# Binding the helical face of bacterial S23 ribosomal protein

A tryptophan marks one end of this site on the bacterial S23 ribosomal protein, forming an aromatic patch with a nearby phenylalanine. Beyond it runs a helical face of mixed nonpolar and charged side chains. All structures and binding effects here are inferred by computation, not observed.

Target sequence: MSTIKFHQDLKVYQKSFEVAQQIYELSKAFPKEELYSLADQIRRSSRSVTANVSEAWGKRRHEKSFIARLTDSEGEARETQTWNQFAYACNYSMKSNLTICIISIIK

Starting minibinder, 66 residues: QSMKELARESVEELREAGLISDEDQREARRQIDAAADDDDDADDILFVLRILTRAARALDERRRRQ

The binder's first helix and the following loop cover the target's N-terminal region and its aromatic pair, W57 and F66. Its third helix runs along the target from R78 past L70 to E63. Each round is compared with the working design, the best so far, and its changes carry forward only if predicted affinity increases.

## The target's N-terminal region

Round 1 makes A17N and D40S, and predicted affinity decreases. N17 still rests against target W57 and adds a hydrogen bond to the target's I4 backbone, while binder position 40 stays peripheral. The new bond may not repay the cost of stripping water from an amide beside the ring, though neither change is tested alone.

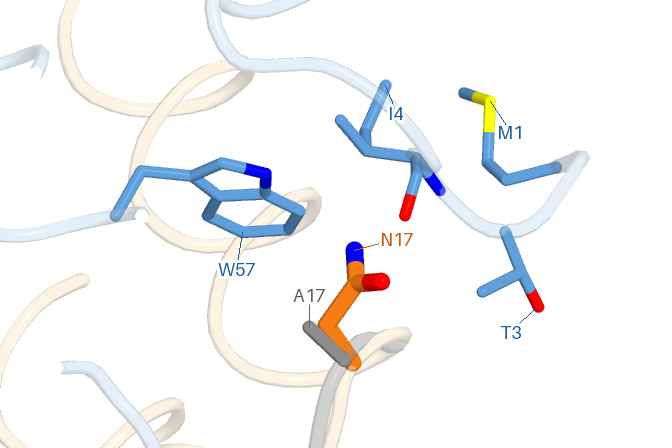
A17N near target M1, T3, I4 and W57, with the old side chain gray, the new one orange and target residues blue. The close-ups each come from a single predicted structure, whose polar contacts are dashed; the text counts only contacts that most of the models share.

Round 2 pairs E13Q with D40S and leaves predicted affinity about the same. Glutamine preserves the glutamate's contacts with target I4, L10 and K11, including the hydrogen bond to the K11 backbone. Its amide can also donate, and it bonds to the target's D9 backbone without evident net benefit. Binder S40 finds no lasting partner.

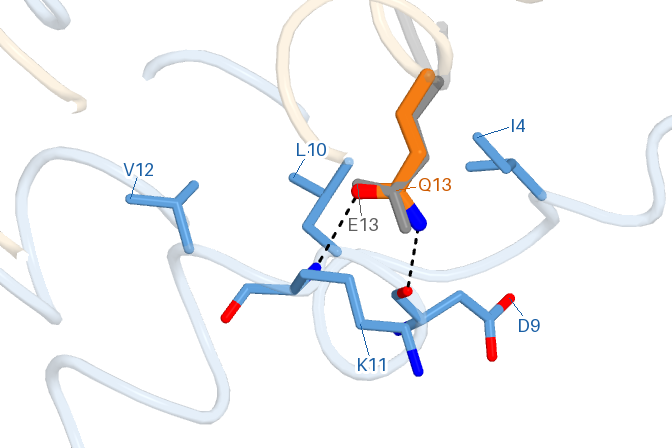
E13Q among target I4, D9, L10 and K11.

With E13Q and D41A in round 3, predicted affinity is again essentially level. Q13 repeats its backbone bonds, while A41 gives up a salt bridge to target R78. Binder D40 and D43 pick up contacts with target C101 and I105, which may offset that loss.

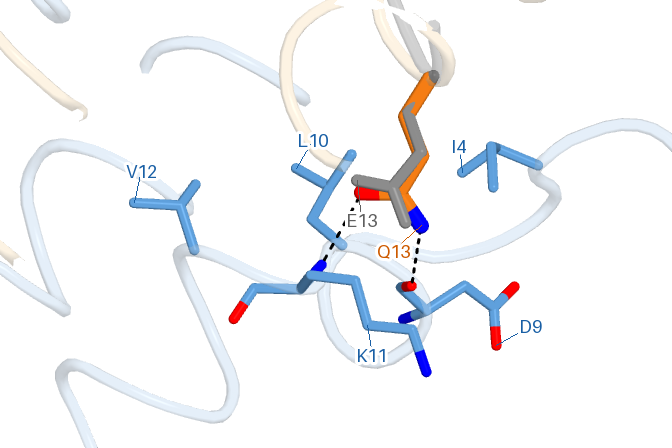
E13Q beside target I4 and the stretch from D9 to V12.

## The central face and its borders

Round 4 introduces L46V and T53V. Predicted affinity increases, and both join the working design. V46 reaches target A77 and R78 as leucine does. V53 stays against target L70 but cannot make threonine's hydrogen bond to target E74, which also loses contact with binder R50. A wholly nonpolar side chain plausibly suits L70 better, although the smaller residue at 46 could equally be responsible.

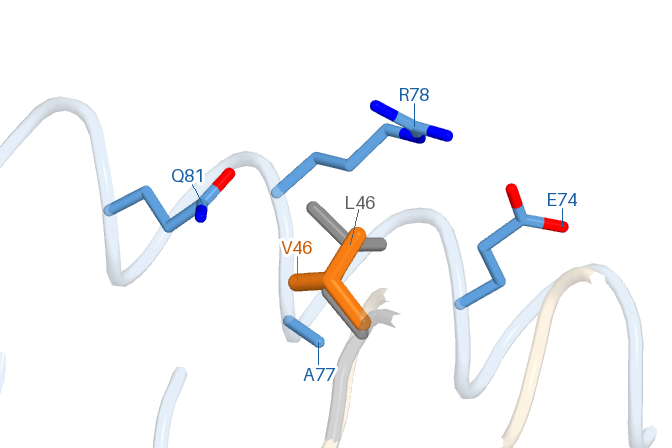
L46V facing target E74, A77, R78 and Q81.

Round 5 makes E13L and D38E, and predicted affinity decreases sharply. Leucine retains contact with target I4 but loses L10, K11 and the backbone hydrogen bond. Binder position 38 has no stable contact in either form, so the loss of the polar anchor at 13 is the likelier cause.

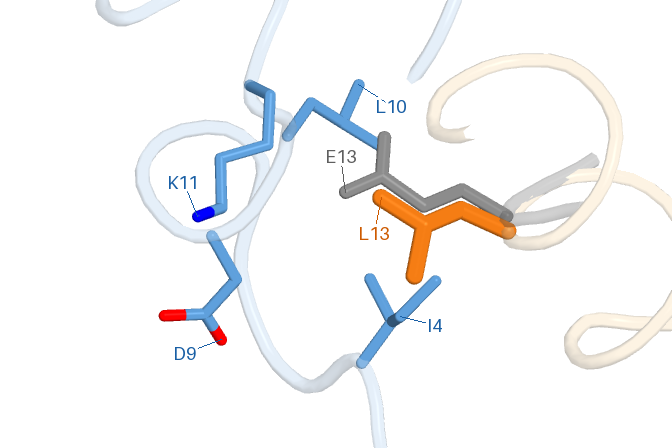
E13L with target I4, D9, L10 and K11.

After L52M and L59I in round 6, predicted affinity decreases. Both side chains engage more closely, M52 with target V12 and L70 and I59 with target E63. However, binder L19 parts from target W57, and binder D60 from target I67. The local gains may come at the expense of the fit elsewhere.

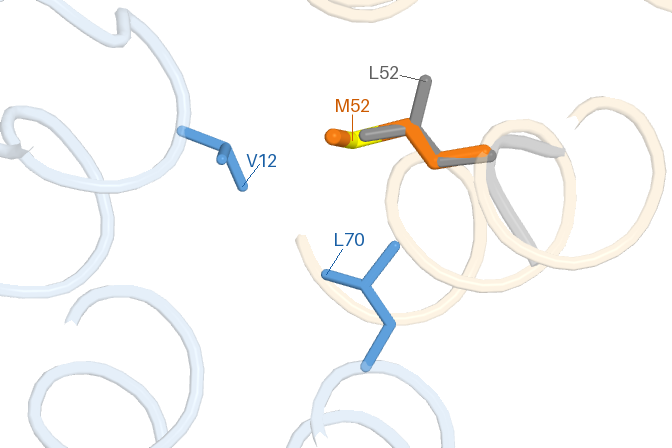
L52M next to target V12 and L70.

Round 7 combines L52V with R64Y, giving a large decrease in predicted affinity. V52 only grazes target L70, as leucine does. Y64 removes a positive charge near target K64 but finds no steady contact. These local differences do not explain so large a drop, though the separation of binder L14 from target F66 may contribute.

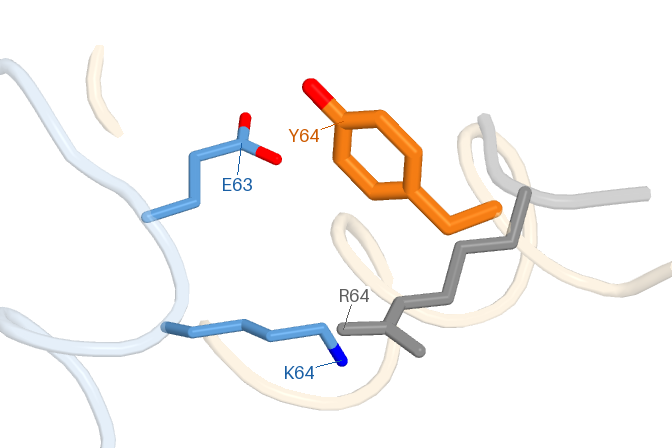
R64Y near target E63 and K64.

Round 8 brings V46T and R64W, and predicted affinity holds roughly steady. T46 stays on target R78, trading contact with A77 for a hydrogen bond to Q81. W64, like tyrosine, has no stable partner. That an aromatic residue is tolerated here casts some suspicion on L52V in the previous round.

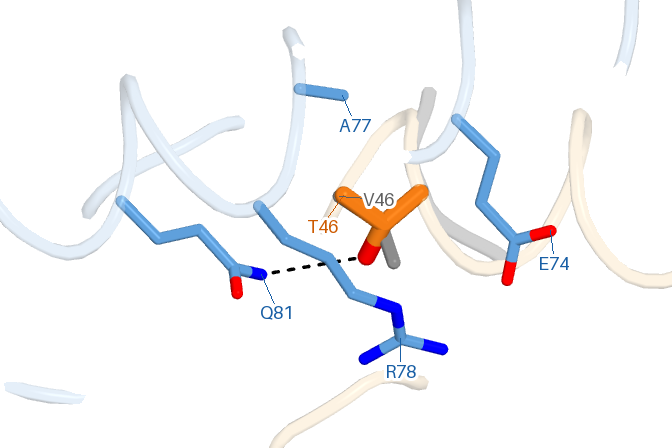
V46T alongside target A77, R78 and Q81.

In round 9, E13L and R50N produce a steep decrease in predicted affinity. N50 removes a like charge near target R78 and hydrogen bonds to target E74, both seemingly favorable. L13 touches target K5, L10 and W57 but again lacks the bond to the K11 backbone. Both leucine variants thus suggest that nonpolar contact cannot replace that bond.

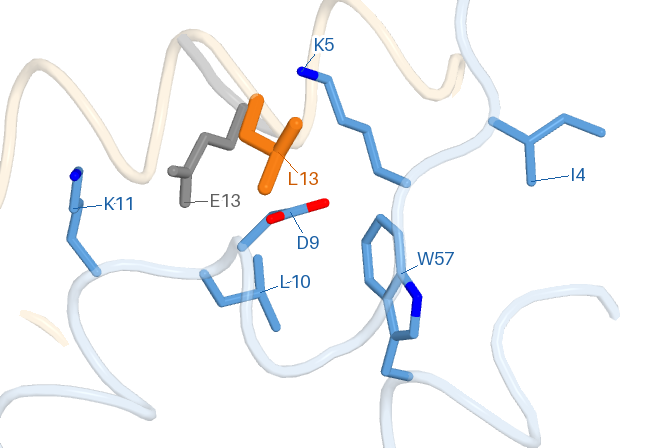
E13L amid target I4, K5, L10, K11 and W57.

## The surface between target K15 and Q81

Round 10 makes E13Q and I45Q; predicted affinity increases, and both are kept. Q13 bonds to the target backbone at D9 and K11. Q45 leaves target K15 and S16, retains V19 and reaches A77. Binder D44 gains a salt bridge to target K15, and binder L52 meets target V12. Since E13Q brings no net gain in its earlier pairings, I45Q or the combination probably accounts for this one.

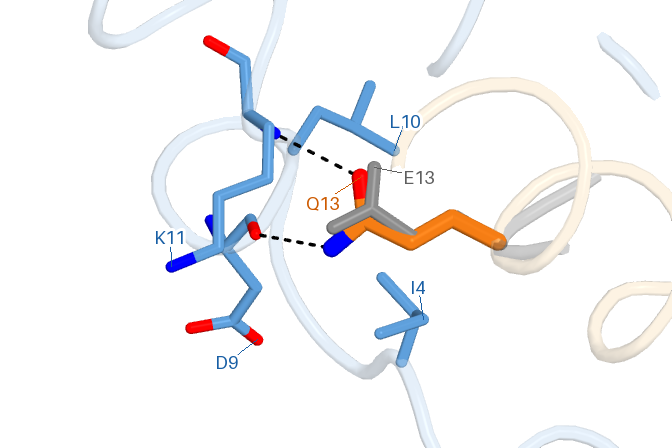
E13Q against target I4, D9, L10 and K11.

With A42L and L59Y in round 11, predicted affinity increases, and the working design takes both. Where alanine only brushes target Q81, leucine lies against Q81 and N84, plausibly filling unused space. Y59 has no lasting contact, making position 42 the more likely contributor. The salt bridge to target K15 also passes from binder D44 to D41.

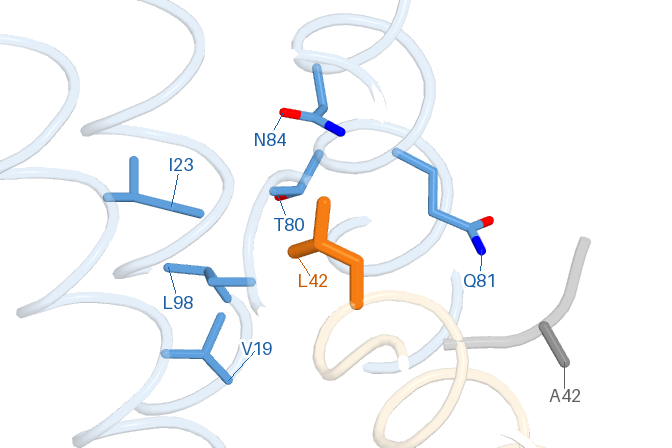
A42L near target T80, Q81 and N84, with the old binder laid onto the new pose.

Round 12 tries L6V and D41S, with little effect on predicted affinity. V6 largely withdraws from target K11 and K15, and S41 loses the K15 salt bridge and contact with target L98. A new salt bridge from binder E9 to target K11 may compensate, or the lost contacts may simply be worth little.

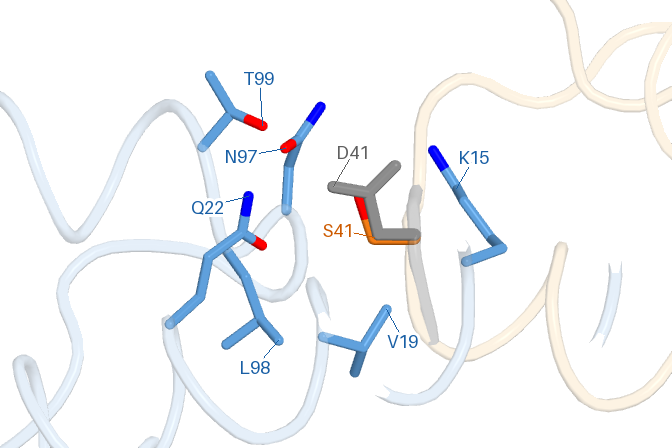
D41S with target K15, V19, Q22 and L98.

## The nonpolar center and aromatic patch

Round 13 introduces L49D and R57K, and predicted affinity decreases greatly. L49 spans target V12, S73 and E74, whereas aspartate keeps only E74, setting acid beside acid. K57 retains target I67 but loses the hydrogen bond to T71. The binder shifts, breaking its L14 contact with target F66 and its D41 bridge to target K15. A charge in leucine's place is the most plausible cause.

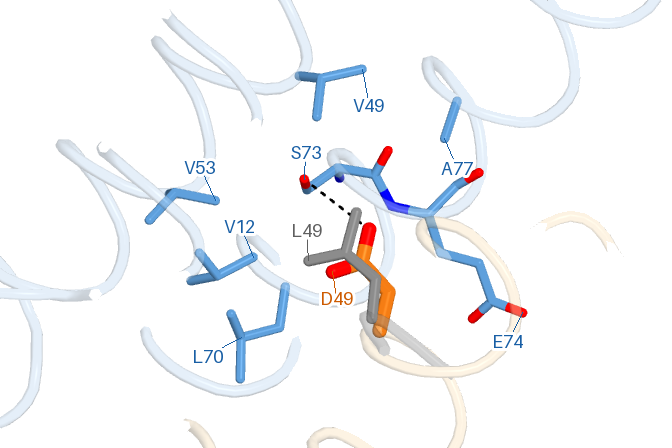
L49D surrounded by target V12, L70, S73, E74 and A77.

For L49H and R63Q in round 14, the result is a decrease in predicted affinity. H49 hydrogen bonds to target S73 and still touches E74, but like aspartate it loses V12. Q63 forfeits a salt bridge to target E63. Either loss could matter, although both replacements at binder position 49 fit a preference for a nonpolar side chain.

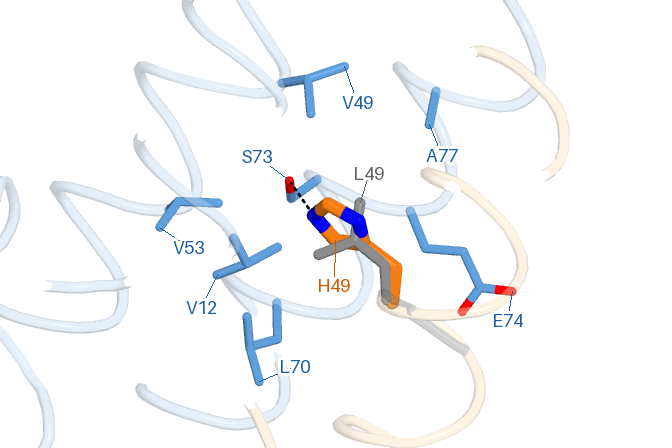
L49H among target V12, L70, S73 and E74.

Round 15 pairs L14N with L19F, and predicted affinity decreases markedly. Polar N14 scarcely reaches target F66. F19 keeps leucine's contacts with target W57, R60 and F66, but binder A17 comes away from W57. The aromatic patch may suffer from reduced nonpolar cover, crowding by the larger ring, or both.

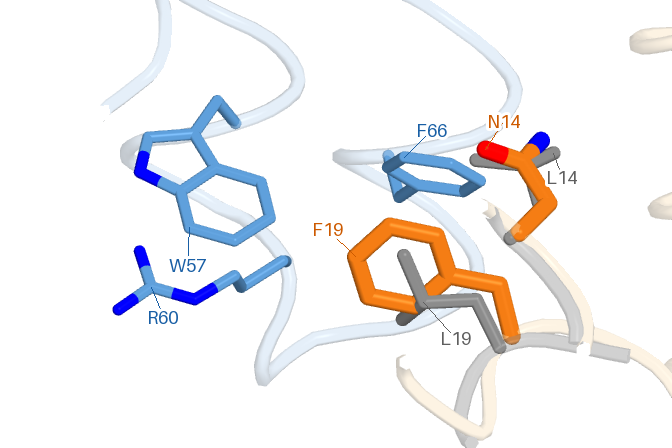
L19F and L14N at target W57, R60 and F66.

D40Q and A56Y in round 16 bring a large decrease in predicted affinity. Tyrosine extends alanine's contact with target F66 to E63 and I67, yet binder L14 loses F66. Q40 lets go of target I100, and the bridge to target K15 moves from binder D41 back to D44. Bulk at 56 may push L14 off the patch, though that change is not isolated.

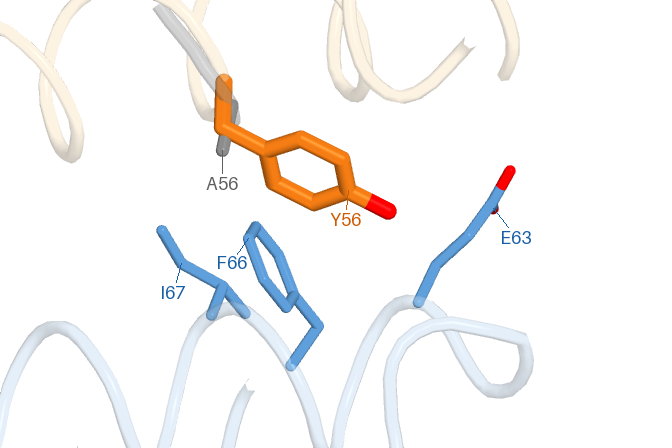
A56Y beside target E63, F66 and I67.

## The rims of the interface

Round 17 makes E16P and R57H, and predicted affinity decreases. H57 stays on target I67 without arginine's hydrogen bond to T71. P16 loses only a glancing contact with target M1 and S2, but proline lacks the backbone hydrogen that a helix uses, so it may also disturb the binder's first helix.

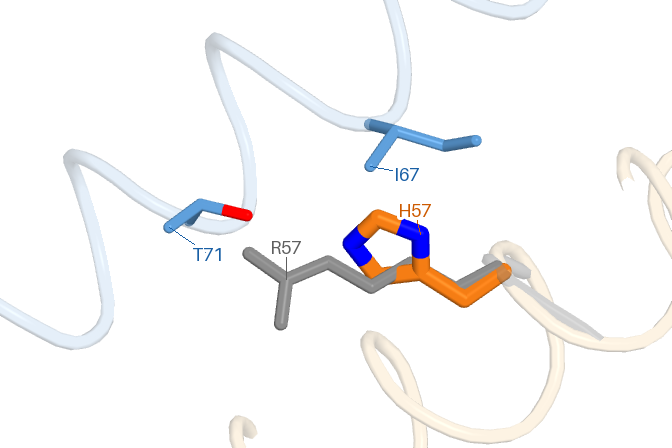
R57H next to target I67 and T71.

Round 18 combines D38T with D40S. Predicted affinity increases, and both carry forward. Binder position 38 remains out of steady contact, while position 40 moves from target I100 to S104. The contacts offer little explanation, but removing charges from a run of aspartates may ease repulsion within the binder. D40S gives no net gain in earlier pairings, so D38T or the altered surroundings may matter.

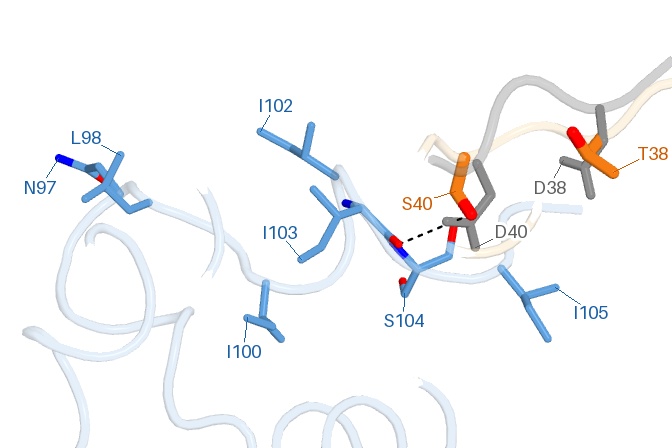
D40S and D38T near target I100, I103 and S104.

With R57E and D60H in round 19, predicted affinity is about unchanged. E57 keeps target I67 but loses the T71 hydrogen bond. H60 replaces a like-charge pairing with target E63 by a hydrogen bond, while giving up a salt bridge to target K64. These effects may cancel, and the T71 bond appears dispensable in this setting.

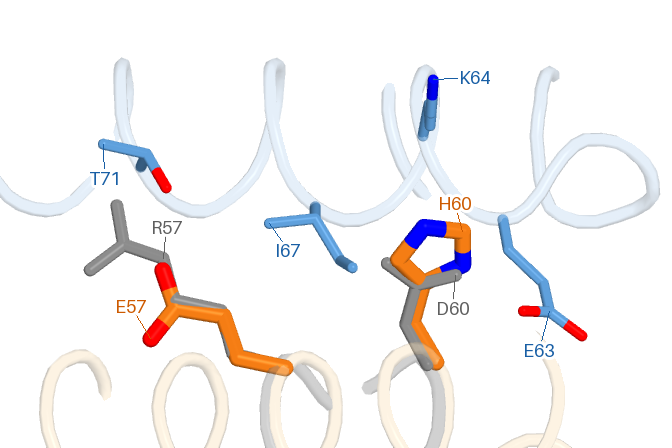
D60H and R57E facing target E63, K64, I67 and T71.

## The whole interface

The best design comes from round 18 and carries E13Q, D38T, D40S, A42L, I45Q, L46V, T53V and L59Y. Its predicted affinity is far higher than the starting design's, and its interface is modelled with confidence.

Final sequence: QSMKELARESVEQLREAGLISDEDQREARRQIDAAADTDSDLDDQVFVLRILVRAARAYDERRRRQ

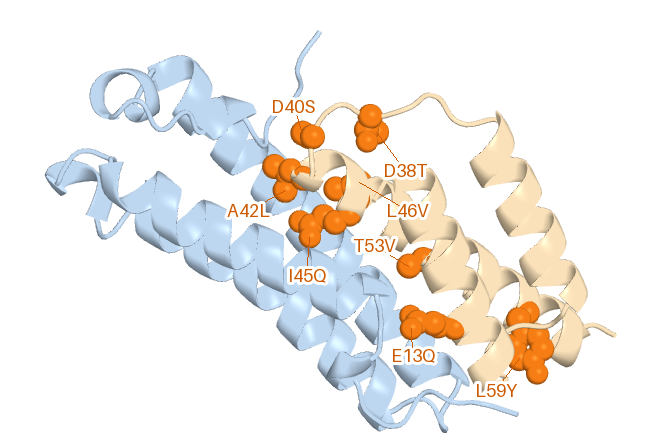
The final complex, with the target pale blue, the binder pale orange and side chains that differ from the start as orange spheres.

The predictions favor a nonpolar strip along the binder's third helix: L42 against target T80, Q81 and N84, V46 against target A77 and R78, L49 and L52 against target V12, and V53 against target L70. They also favor aliphatic cover for target W57 and F66, supplied by binder L14 and L19 with small alanines at 17 and 56. Every round that loosens binder L14 from target F66 shows a large predicted loss.

Polar side chains are favored at particular spots. Binder position 13 suits glutamine or glutamate, either of which can hydrogen bond to the target's K11 backbone. Glutamine at 45 and a less acidic loop at 38 and 40 accompany predicted gains, while the salt bridges from binder D41 and D60 appear replaceable.

Because the changes come in pairs, these assignments remain inferences. Within that limit, the predictions argue against leucine at binder position 13, polar or charged residues at 14, 17 and 49, large rings at 19 and 56, replacing L52 with methionine or valine, and proline in the first helix. They favor added contact only where the backbone anchor and the cover over the aromatic patch stay intact.